User: A tryptophan on a helix of a bacterial 5'-deoxynucleotidase marks the site for this 68-residue minibinder.

Target: MTNLYKKITHFVFELSNLKKFKHCGTKFAGIKDPDSLAEHALRASQIAYILAKLEEADIGKCILMTLTHDNGEIRVGDQHKISRRYFDIKPFEHKAFADQTRNLPRKIGRPLVELHQEFEDQKTLESHIARDADILETAFQAKEYYDNGYKTAKLWIESVKKQLKTTSAKKILKEMEKTHFTEWLTS

Starting binder: SEEFEFLEEFLRIAREQVASGEPFDIDFQVATYQMLLDEGYAPPSSVDEVKAVFADDPERAGKFDRFQ

A model of the two together, with the target as the first chain:
Amino acid sequence: MTNLYKKITHFVFELSNLKKFKHCGTKFAGIKDPDSLAEHALRASQIAYILAKLEEADIGKCILMTLTHDNGEIRVGDQHKISRRYFDIKPFEHKAFADQTRNLPRKIGRPLVELHQEFEDQKTLESHIARDADILETAFQAKEYYDNGYKTAKLWIESVKKQLKTTSAKKILKEMEKTHFTEWLTS
Amino acid sequence: SEEFEFLEEFLRIAREQVASGEPFDIDFQVATYQMLLDEGYAPPSSVDEVKAVFADDPERAGKFDRFQ
Repeated sequence: MTNLYKKITHFVFELSNLKKFKHCGTKFAGIKDPDSLAEHALRASQIAYILAKLEEADIGKCILMTLTHDNGEIRVGDQHKISRRYFDIKPFEHKAFADQTRNLPRKIGRPLVELHQEFEDQKTLESHIARDADILETAFQAKEYYDNGYKTAKLWIESVKKQLKTTSAKKILKEMEKTHFTEWLTS
Repeated sequence: SEEFEFLEEFLRIAREQVASGEPFDIDFQVATYQMLLDEGYAPPSSVDEVKAVFADDPERAGKFDRFQ
């Protein structure tokens, strides 16, 4: 009746949609060639690893929280910020993630739901690192736009600067601001 | 005033871009203004002020109509 591996297979196929949905701020605003959710998550989770090492935090938690934080958006979408004046989508996004992971064996799915809740609660160092990695990734995107002549991208960077919590993320952002996005090509 | 620093900086940059006569991507300006609204850095009533910056080009100004 219930097939464990069929449920895992459904979960894995659903993940394909991370490649198909655009990161909200860029998709809704019509920015040319916006990142998918998958592209954002890939770089953000690598930033989370670096921050976790620098802050001496639980690496596995930080990577997993960041990697999976947007999975619920497959079902509920990413909320346009103006709509937040009328309702808060975050509880529904968490519920969607919980529903997605319910298809996994309990030993696999339950820790992911707990980490997603920890990310939403923002009460631990690891959750602050994961949030910082998430928004720092968008600041790097904005810096790439800025260096390509999109001058108002500066305001995206300044917005992230106001939100960062960890010392390591703040230091990385400061160095990013002084670094042309192509400088790595000569390293 | 400091309450809407981000809006004032957006307007300053946008006016400079228009005055320069150099090409720029209006869709990126629209995305940036959307972010200001989303974060509470600009009041919704500011849309007319933003459109006025682009008034010499009705196509560009019209891109902001969705915020009215």

How do they meet?

Expert: Every structure and binding outcome here is computed, and none is measured. The target's Trp156 forms a patch with Thr152 and Leu155. From the binder's first helix, Phe10 touches Thr152 and Leu155; from its second, Thr32 and Met35 cover Leu155 and Trp156. Each variant is compared with the baseline, the best design so far, and all mutations are in the binder.

User: Consider E22K/E39M/A52E. Glu39, in helix 2, grazes target Ser159 and Gln163, while loop residue Glu22 and Ala52 in helix 3 make no steady contact. Does this raise, lower or preserve predicted binding?

Expert: It raises predicted binding, and all three mutations carry forward. Met39 grazes the same pair, Lys22 and Glu52 stay off the target, and binder Gln29 gains contact with target Thr152. These small changes don't reveal which mutation helps.

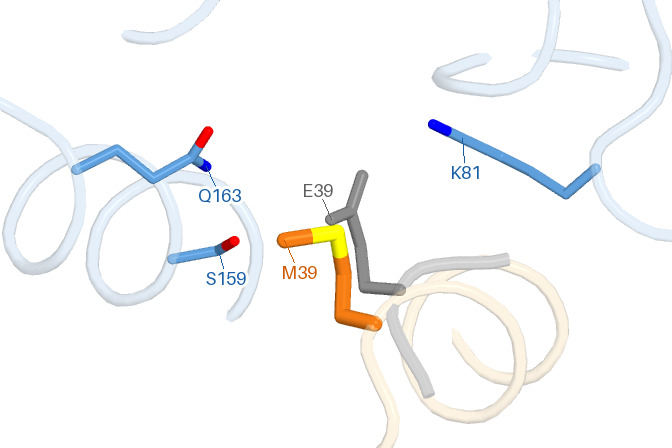
E39M beside target Lys81, Ser159 and Gln163, with the old side chain gray, the new one orange and target residues blue. Dashes in these pictures mark polar contacts in a single prediction; some don't hold up in repeat predictions, and the text doesn't count them.

User: In helix 1, Phe6 lies against target Leu155, Glu158, Ser159 and Lys162, and Gln17 brushes Gly149 and Lys151. Would swapping the baseline for F6M/Q17E improve our hit?

Expert: Yes, a predicted improvement, and the new baseline. Met6 keeps the same partners and Glu17 settles against Lys151, although binder Gln29 loses a hydrogen bond to target Thr152. Flexible methionine may fit better, or glutamate may suit the lysine's positive charge.

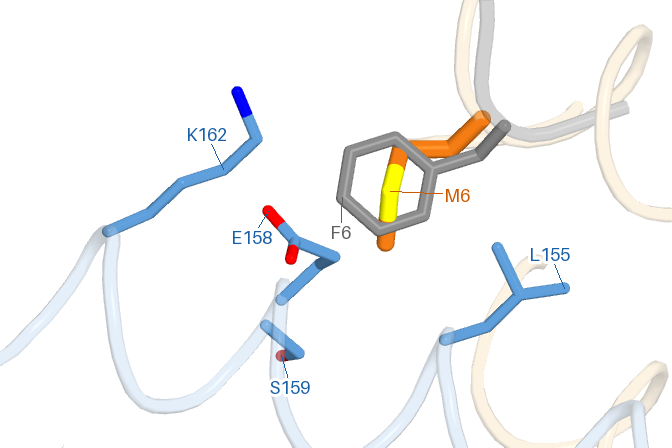
F6M with target Leu155, Glu158, Ser159 and Lys162.

User: In helix 2, binder Phe28 nestles among the target's own Phe28, Ile31, Tyr145, Tyr150, Ala153 and Trp156. Binder Gln29 skims Thr152, and Ala31 skims target Thr26, Lys27, Phe28 and Trp156. Should F28M/Q29H/A31F go into affinity maturation?

Expert: No; it is predicted to undermine binding severely. No reliable complex emerges, so the new contacts are unknown. Removing a ring from that aromatic cluster is one plausible cost.

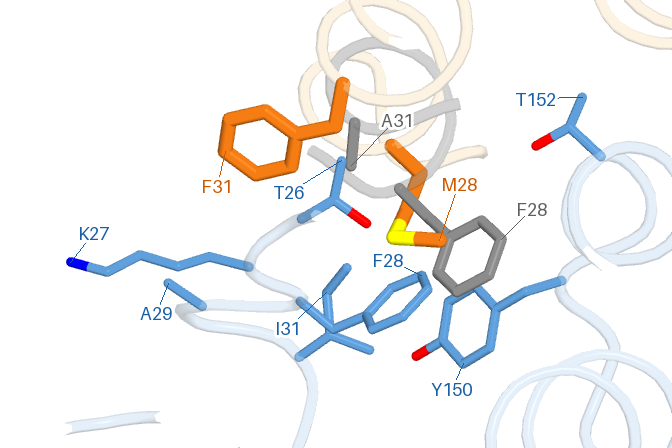
F28M/A31F with target Thr26, Phe28, Ile31 and Tyr150.

User: F28M/T32F changes that same phenylalanine plus Thr32, which hydrogen-bonds to target Thr152 and Trp156 and touches Leu155. Does it reduce the modelled hold?

Expert: Yes, the modelled hold is greatly reduced, with no dependable placement. Phenylalanine lacks threonine's hydroxyl and needs much more room, though F28M could also be responsible.

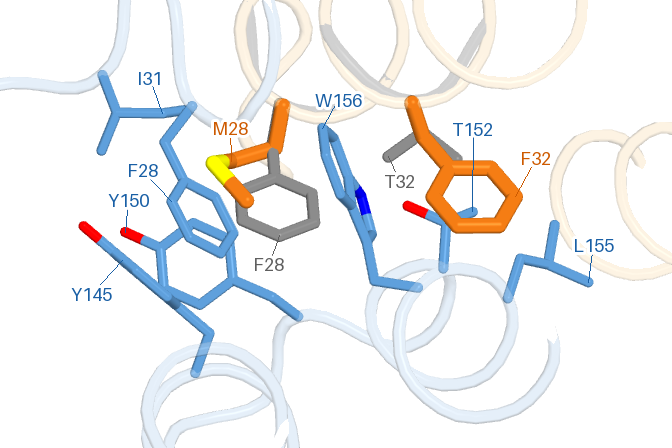
F28M/T32F overlaid on the baseline pose, with target Tyr150, Thr152 and Trp156.

User: Consider D25N/Q34F. Loop residue Asp25 rests on target Tyr150, and Gln34 in helix 2 on target Thr26. Which way does predicted binding move?

Expert: It falls steeply in the prediction, and the binder's position becomes uncertain. The lost charge or the added bulk could be the cause.

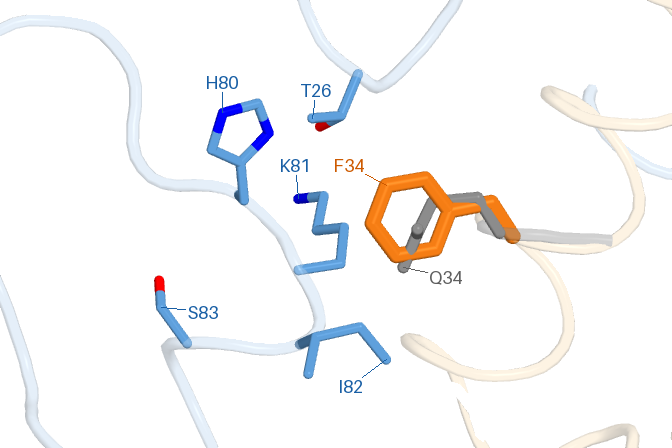
Q34F with target Thr26, Lys81 and Ile82.

User: Ile13, in helix 1, contacts target Lys151 and Thr152. In helix 2, Gln29 just reaches Thr152, and Asp38 just reaches target Thr26. Would I13V/Q29G/D38I improve on the baseline?

Expert: No, it is a large predicted setback, without a trustworthy complex. Valine shortens a contacting side chain, and glycine and isoleucine may make helix 2 less stable.

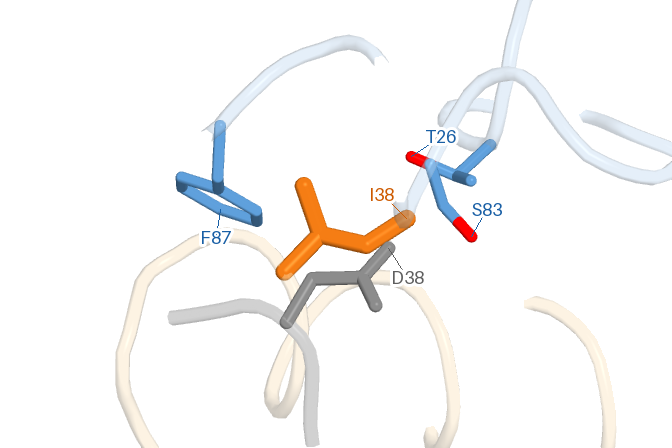
D38I overlaid on the baseline pose, with target Thr26, Ser83 and Phe87.

User: Loop residue Phe24 has no lasting target contact, and Gln29 only brushes target Thr152. Should F24I/Q29Y go forward?

Expert: Yes; it is expected to boost binding and becomes the baseline. Tyr29 rests against Thr152 and Ile24 stays off the target, while binder Phe28 loses contact with target Trp156. The larger tyrosine may fill space at the interface, but an indirect effect of Ile24 is also possible.

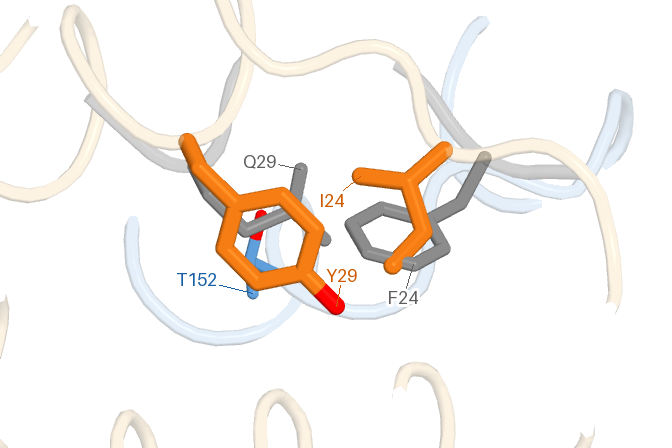
F24I/Q29Y with target Thr152.

User: Phe10 covers target Thr152 and Leu155, and Tyr29 now shares Thr152. Does F10L/Y29K loosen the predicted hold?

Expert: Yes, the predicted hold is much weaker. Both new residues keep those partners, but binder Glu17 leaves Lys151, and the hydrogen bonds from binder Thr32 to Thr152 and binder Tyr41 to Ser159 disappear. The rings may help seat the helices so that those bonds can form.

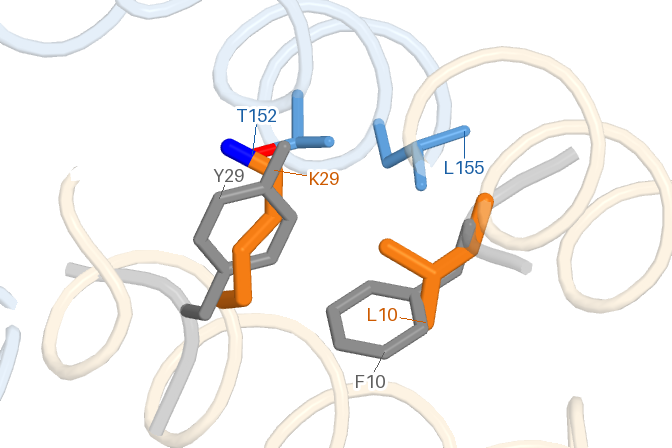
F10L/Y29K with target Thr152 and Leu155.

User: Consider E17R/M39N. Glu17 lies against target Lys151, and Met39 now against target Gln163. Does modelled binding rise, fall or stay level?

Expert: Modelled binding falls sharply, leaving no clear docking arrangement. Arginine might repel Lys151, while asparagine offers less nonpolar surface than methionine; this variant cannot separate the two.

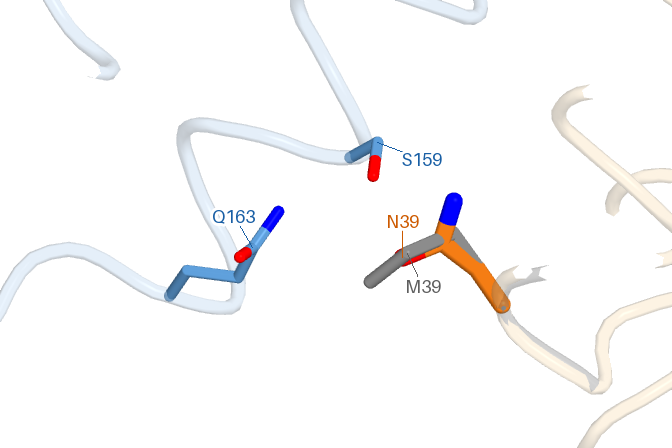
M39N overlaid on the baseline pose, with target Ser159 and Gln163.

User: Would F10L/F28Y make a better hit? Phe10 touches target Thr152 and Leu155, and binder Phe28 sits among target Phe28, Tyr145, Tyr150 and Ala153.

Expert: No, a major setback is predicted, with no settled pose. The pocket may not accommodate an added hydroxyl, but F10L also appears in an earlier losing variant.

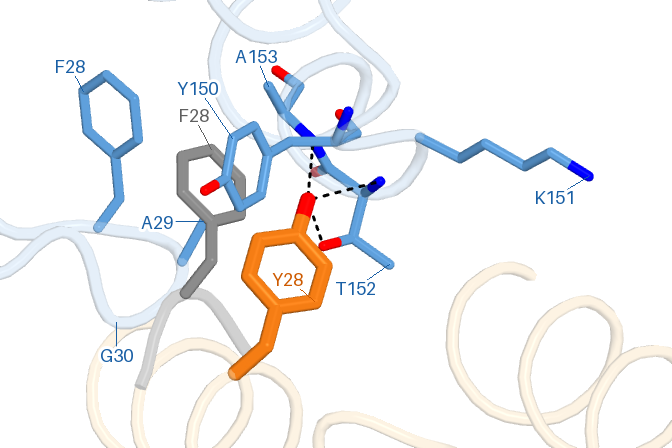
F28Y with target Phe28, Tyr150 and Ala153.

User: E17M/D25P/F28Y alters that pocket residue, along with Glu17 on target Lys151 and Asp25 on target Tyr150. Does it belong in the maturation round?

Expert: No; it is expected to damage binding badly, and its contacts cannot be read with confidence. F28Y now fares poorly without F10L, though losing two negative charges or stiffening the loop with proline could also explain this.

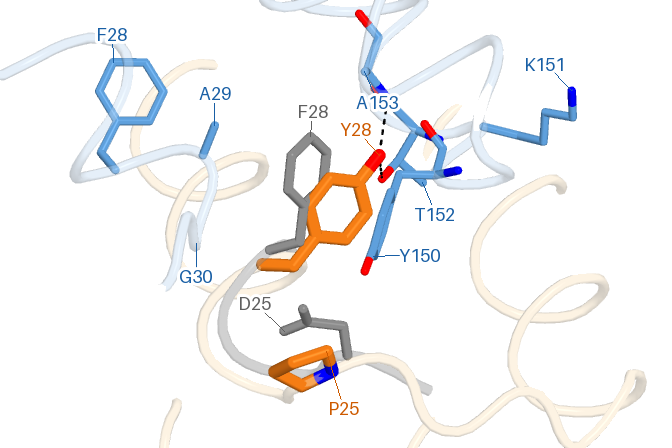
D25P/F28Y with target Phe28, Tyr150 and Lys151.

User: Glu16, in helix 1, grazes target Lys151, while Tyr29 and Met39 meet target Thr152 and Gln163 respectively. Does E16M/Y29L/M39F weaken the computed grip?

Expert: Yes, the computed grip is far weaker. Leu29 and Phe39 keep those partners, but Met16 has no steady contact. Binder Glu17 also leaves Lys151, and the two chains' Phe28 residues part. Reshaping the edge of the interface may shift the binder away from these contacts.

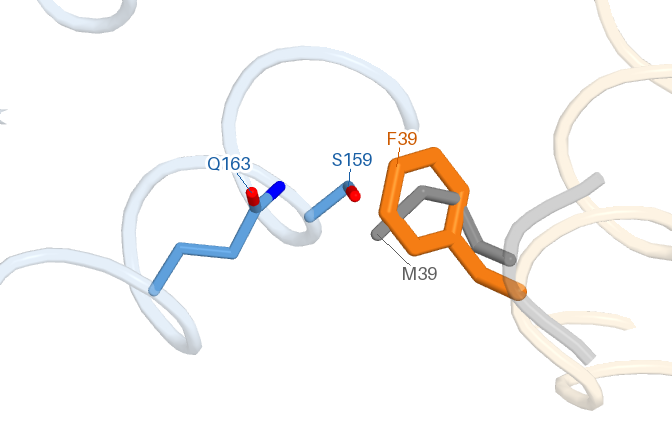
M39F with target Ser159 and Gln163.

User: Consider I13L/A31W/M35F. Ile13 touches target Lys151, Thr152 and Lys154, Ala31 skims Trp156, and Met35 covers Leu155, Trp156 and Ser159. What happens to predicted binding?

Expert: It is predicted to drop a long way. Leu13 loses Lys154, Trp31 reaches target Ala29, and Phe35 keeps methionine's partners. Binder Asp25 gains a hydrogen bond to Tyr150 and binder Asp38 packs against Lys81, but binder Glu17, Phe28 and Thr32 lose target Lys151, Phe28 and Leu155 respectively. The added bulk may create peripheral contacts at the expense of central ones.

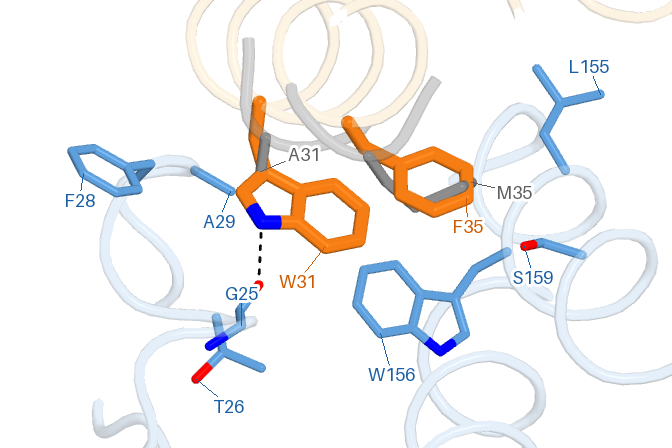
A31W/M35F with target Ala29, Leu155, Trp156 and Ser159.

User: Glu9, in helix 1, forms a salt bridge with target Lys154 and touches Leu155. Asp25 rests on target Tyr150, and binder Phe28 occupies the aromatic pocket. Would switching to E9D/D25G/F28T be an improvement?

Expert: No, it is a severe predicted setback, with no convincing complex. Every side chain shrinks, which could strain the salt bridge, loosen the loop and leave the pocket underfilled.

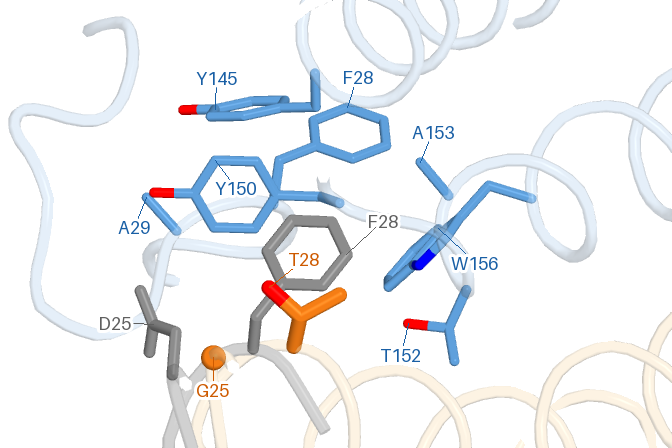
D25G/F28T overlaid on the baseline pose, with target Phe28, Tyr145 and Tyr150.

User: Should F10L/D27E/A31W be taken forward? Phe10 covers target Thr152 and Leu155, Asp27 in helix 2 touches target Ile31, and binder Ala31 just reaches Trp156.

Expert: No; predicted binding suffers heavily, and the pose is unresolved. Tryptophan may be too large here, though F10L again clouds the blame.

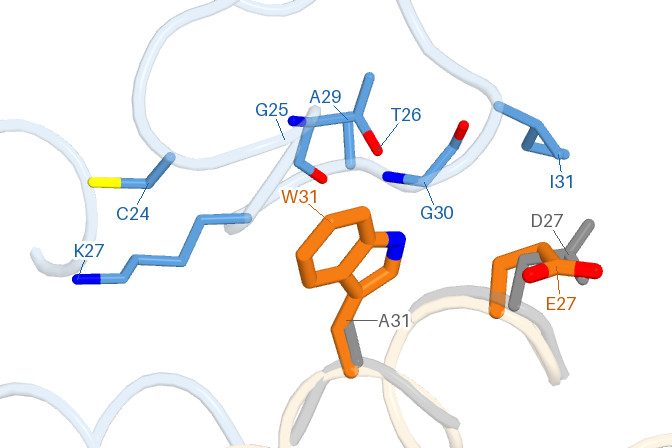
D27E/A31W overlaid on the baseline pose, with target Thr26, Ala29 and Ile31.

User: F10L/R12Y/E17D changes the same Phe10, plus Arg12, near the like-charged target Lys154, and Glu17, on target Lys151. Does it reduce the expected hold?

Expert: Yes, the expected hold drops greatly, with no reliable placement. Any relief of charge repulsion seems outweighed, perhaps by the smaller side chains at binder positions 10 and 17.

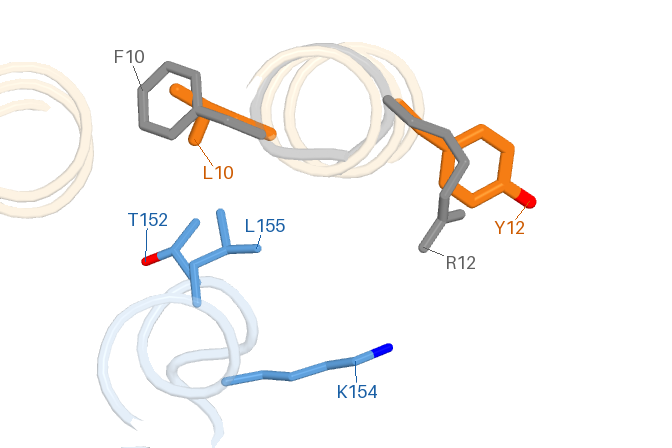
F10L/R12Y with target Thr152, Lys154 and Leu155.

User: Consider D38E/M39N. Asp38 now forms a salt bridge with target Lys81, and Met39 lies on target Gln163. Does this raise, lower or preserve predicted binding?

Expert: It roughly preserves predicted binding, so the baseline stays. Glu38 gives up the bridge and grazes target Arg84, Asn39 brushes Ser159 and Gln163, and binder Phe10 loses Thr152. This edge appears tolerant, which makes E17R the likelier culprit in E17R/M39N.

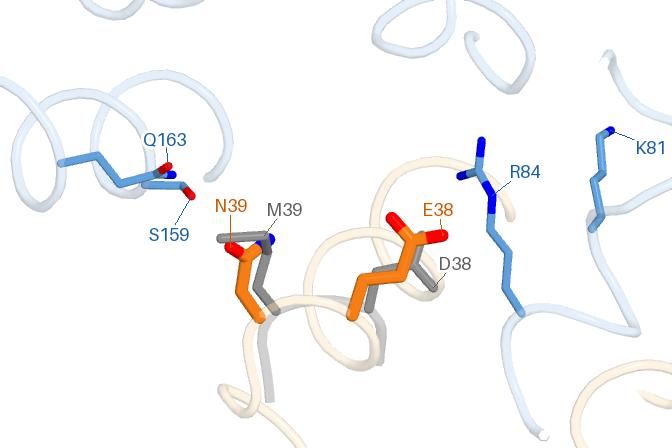
D38E/M39N with target Lys81, Arg84, Ser159 and Gln163.

User: Which design comes out best overall?

Expert: The one carrying F6M/Q17E/E22K/F24I/Q29Y/E39M/A52E. It is predicted to bind far better than the start, with a confidently modelled interface.

Final binder: SEEFEMLEEFLRIAREEVASGKPIDIDFYVATYQMLLDMGYAPPSSVDEVKEVFADDPERAGKFDRFQ

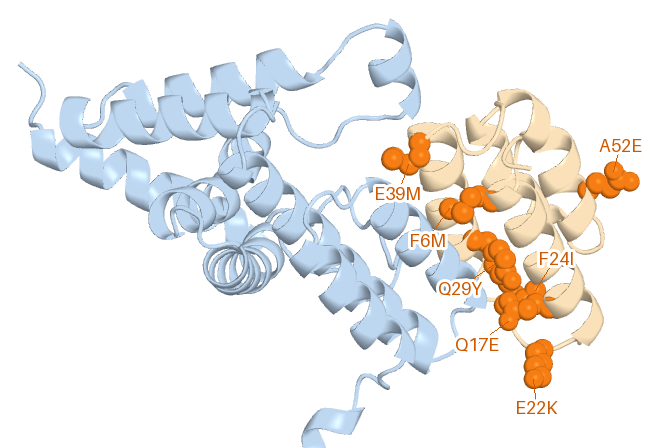
The final complex, with the target pale blue, the binder pale orange and side chains that differ from the start as orange spheres.

User: What does this target want from a binder?

Expert: The predictions favor a largely nonpolar face over target Thr152, Leu155 and Trp156, built from the binder's aromatic Phe10 and Tyr29, branched Ile13, and flexible Met6 and Met35. They also favor phenylalanine at binder position 28, in the pocket lined by target Phe28, Tyr145, Tyr150 and Ala153.

Polar groups complete the favored design. The binder's small Thr32 hydrogen-bonds to Thr152 and Trp156, and its Tyr41 to Ser159. Its acidic Glu9 and Glu17 meet target Lys154 and Lys151, and its Asp25 rests on Tyr150. Binder positions 38 and 39 appear more forgiving.

The predictions argue against replacing binder Phe10, Asp25 or Phe28, adding large rings at 31 or 32, or putting a positive charge at 17 or 29. Because every variant combines mutations, each of these preferences is an inference from grouped changes.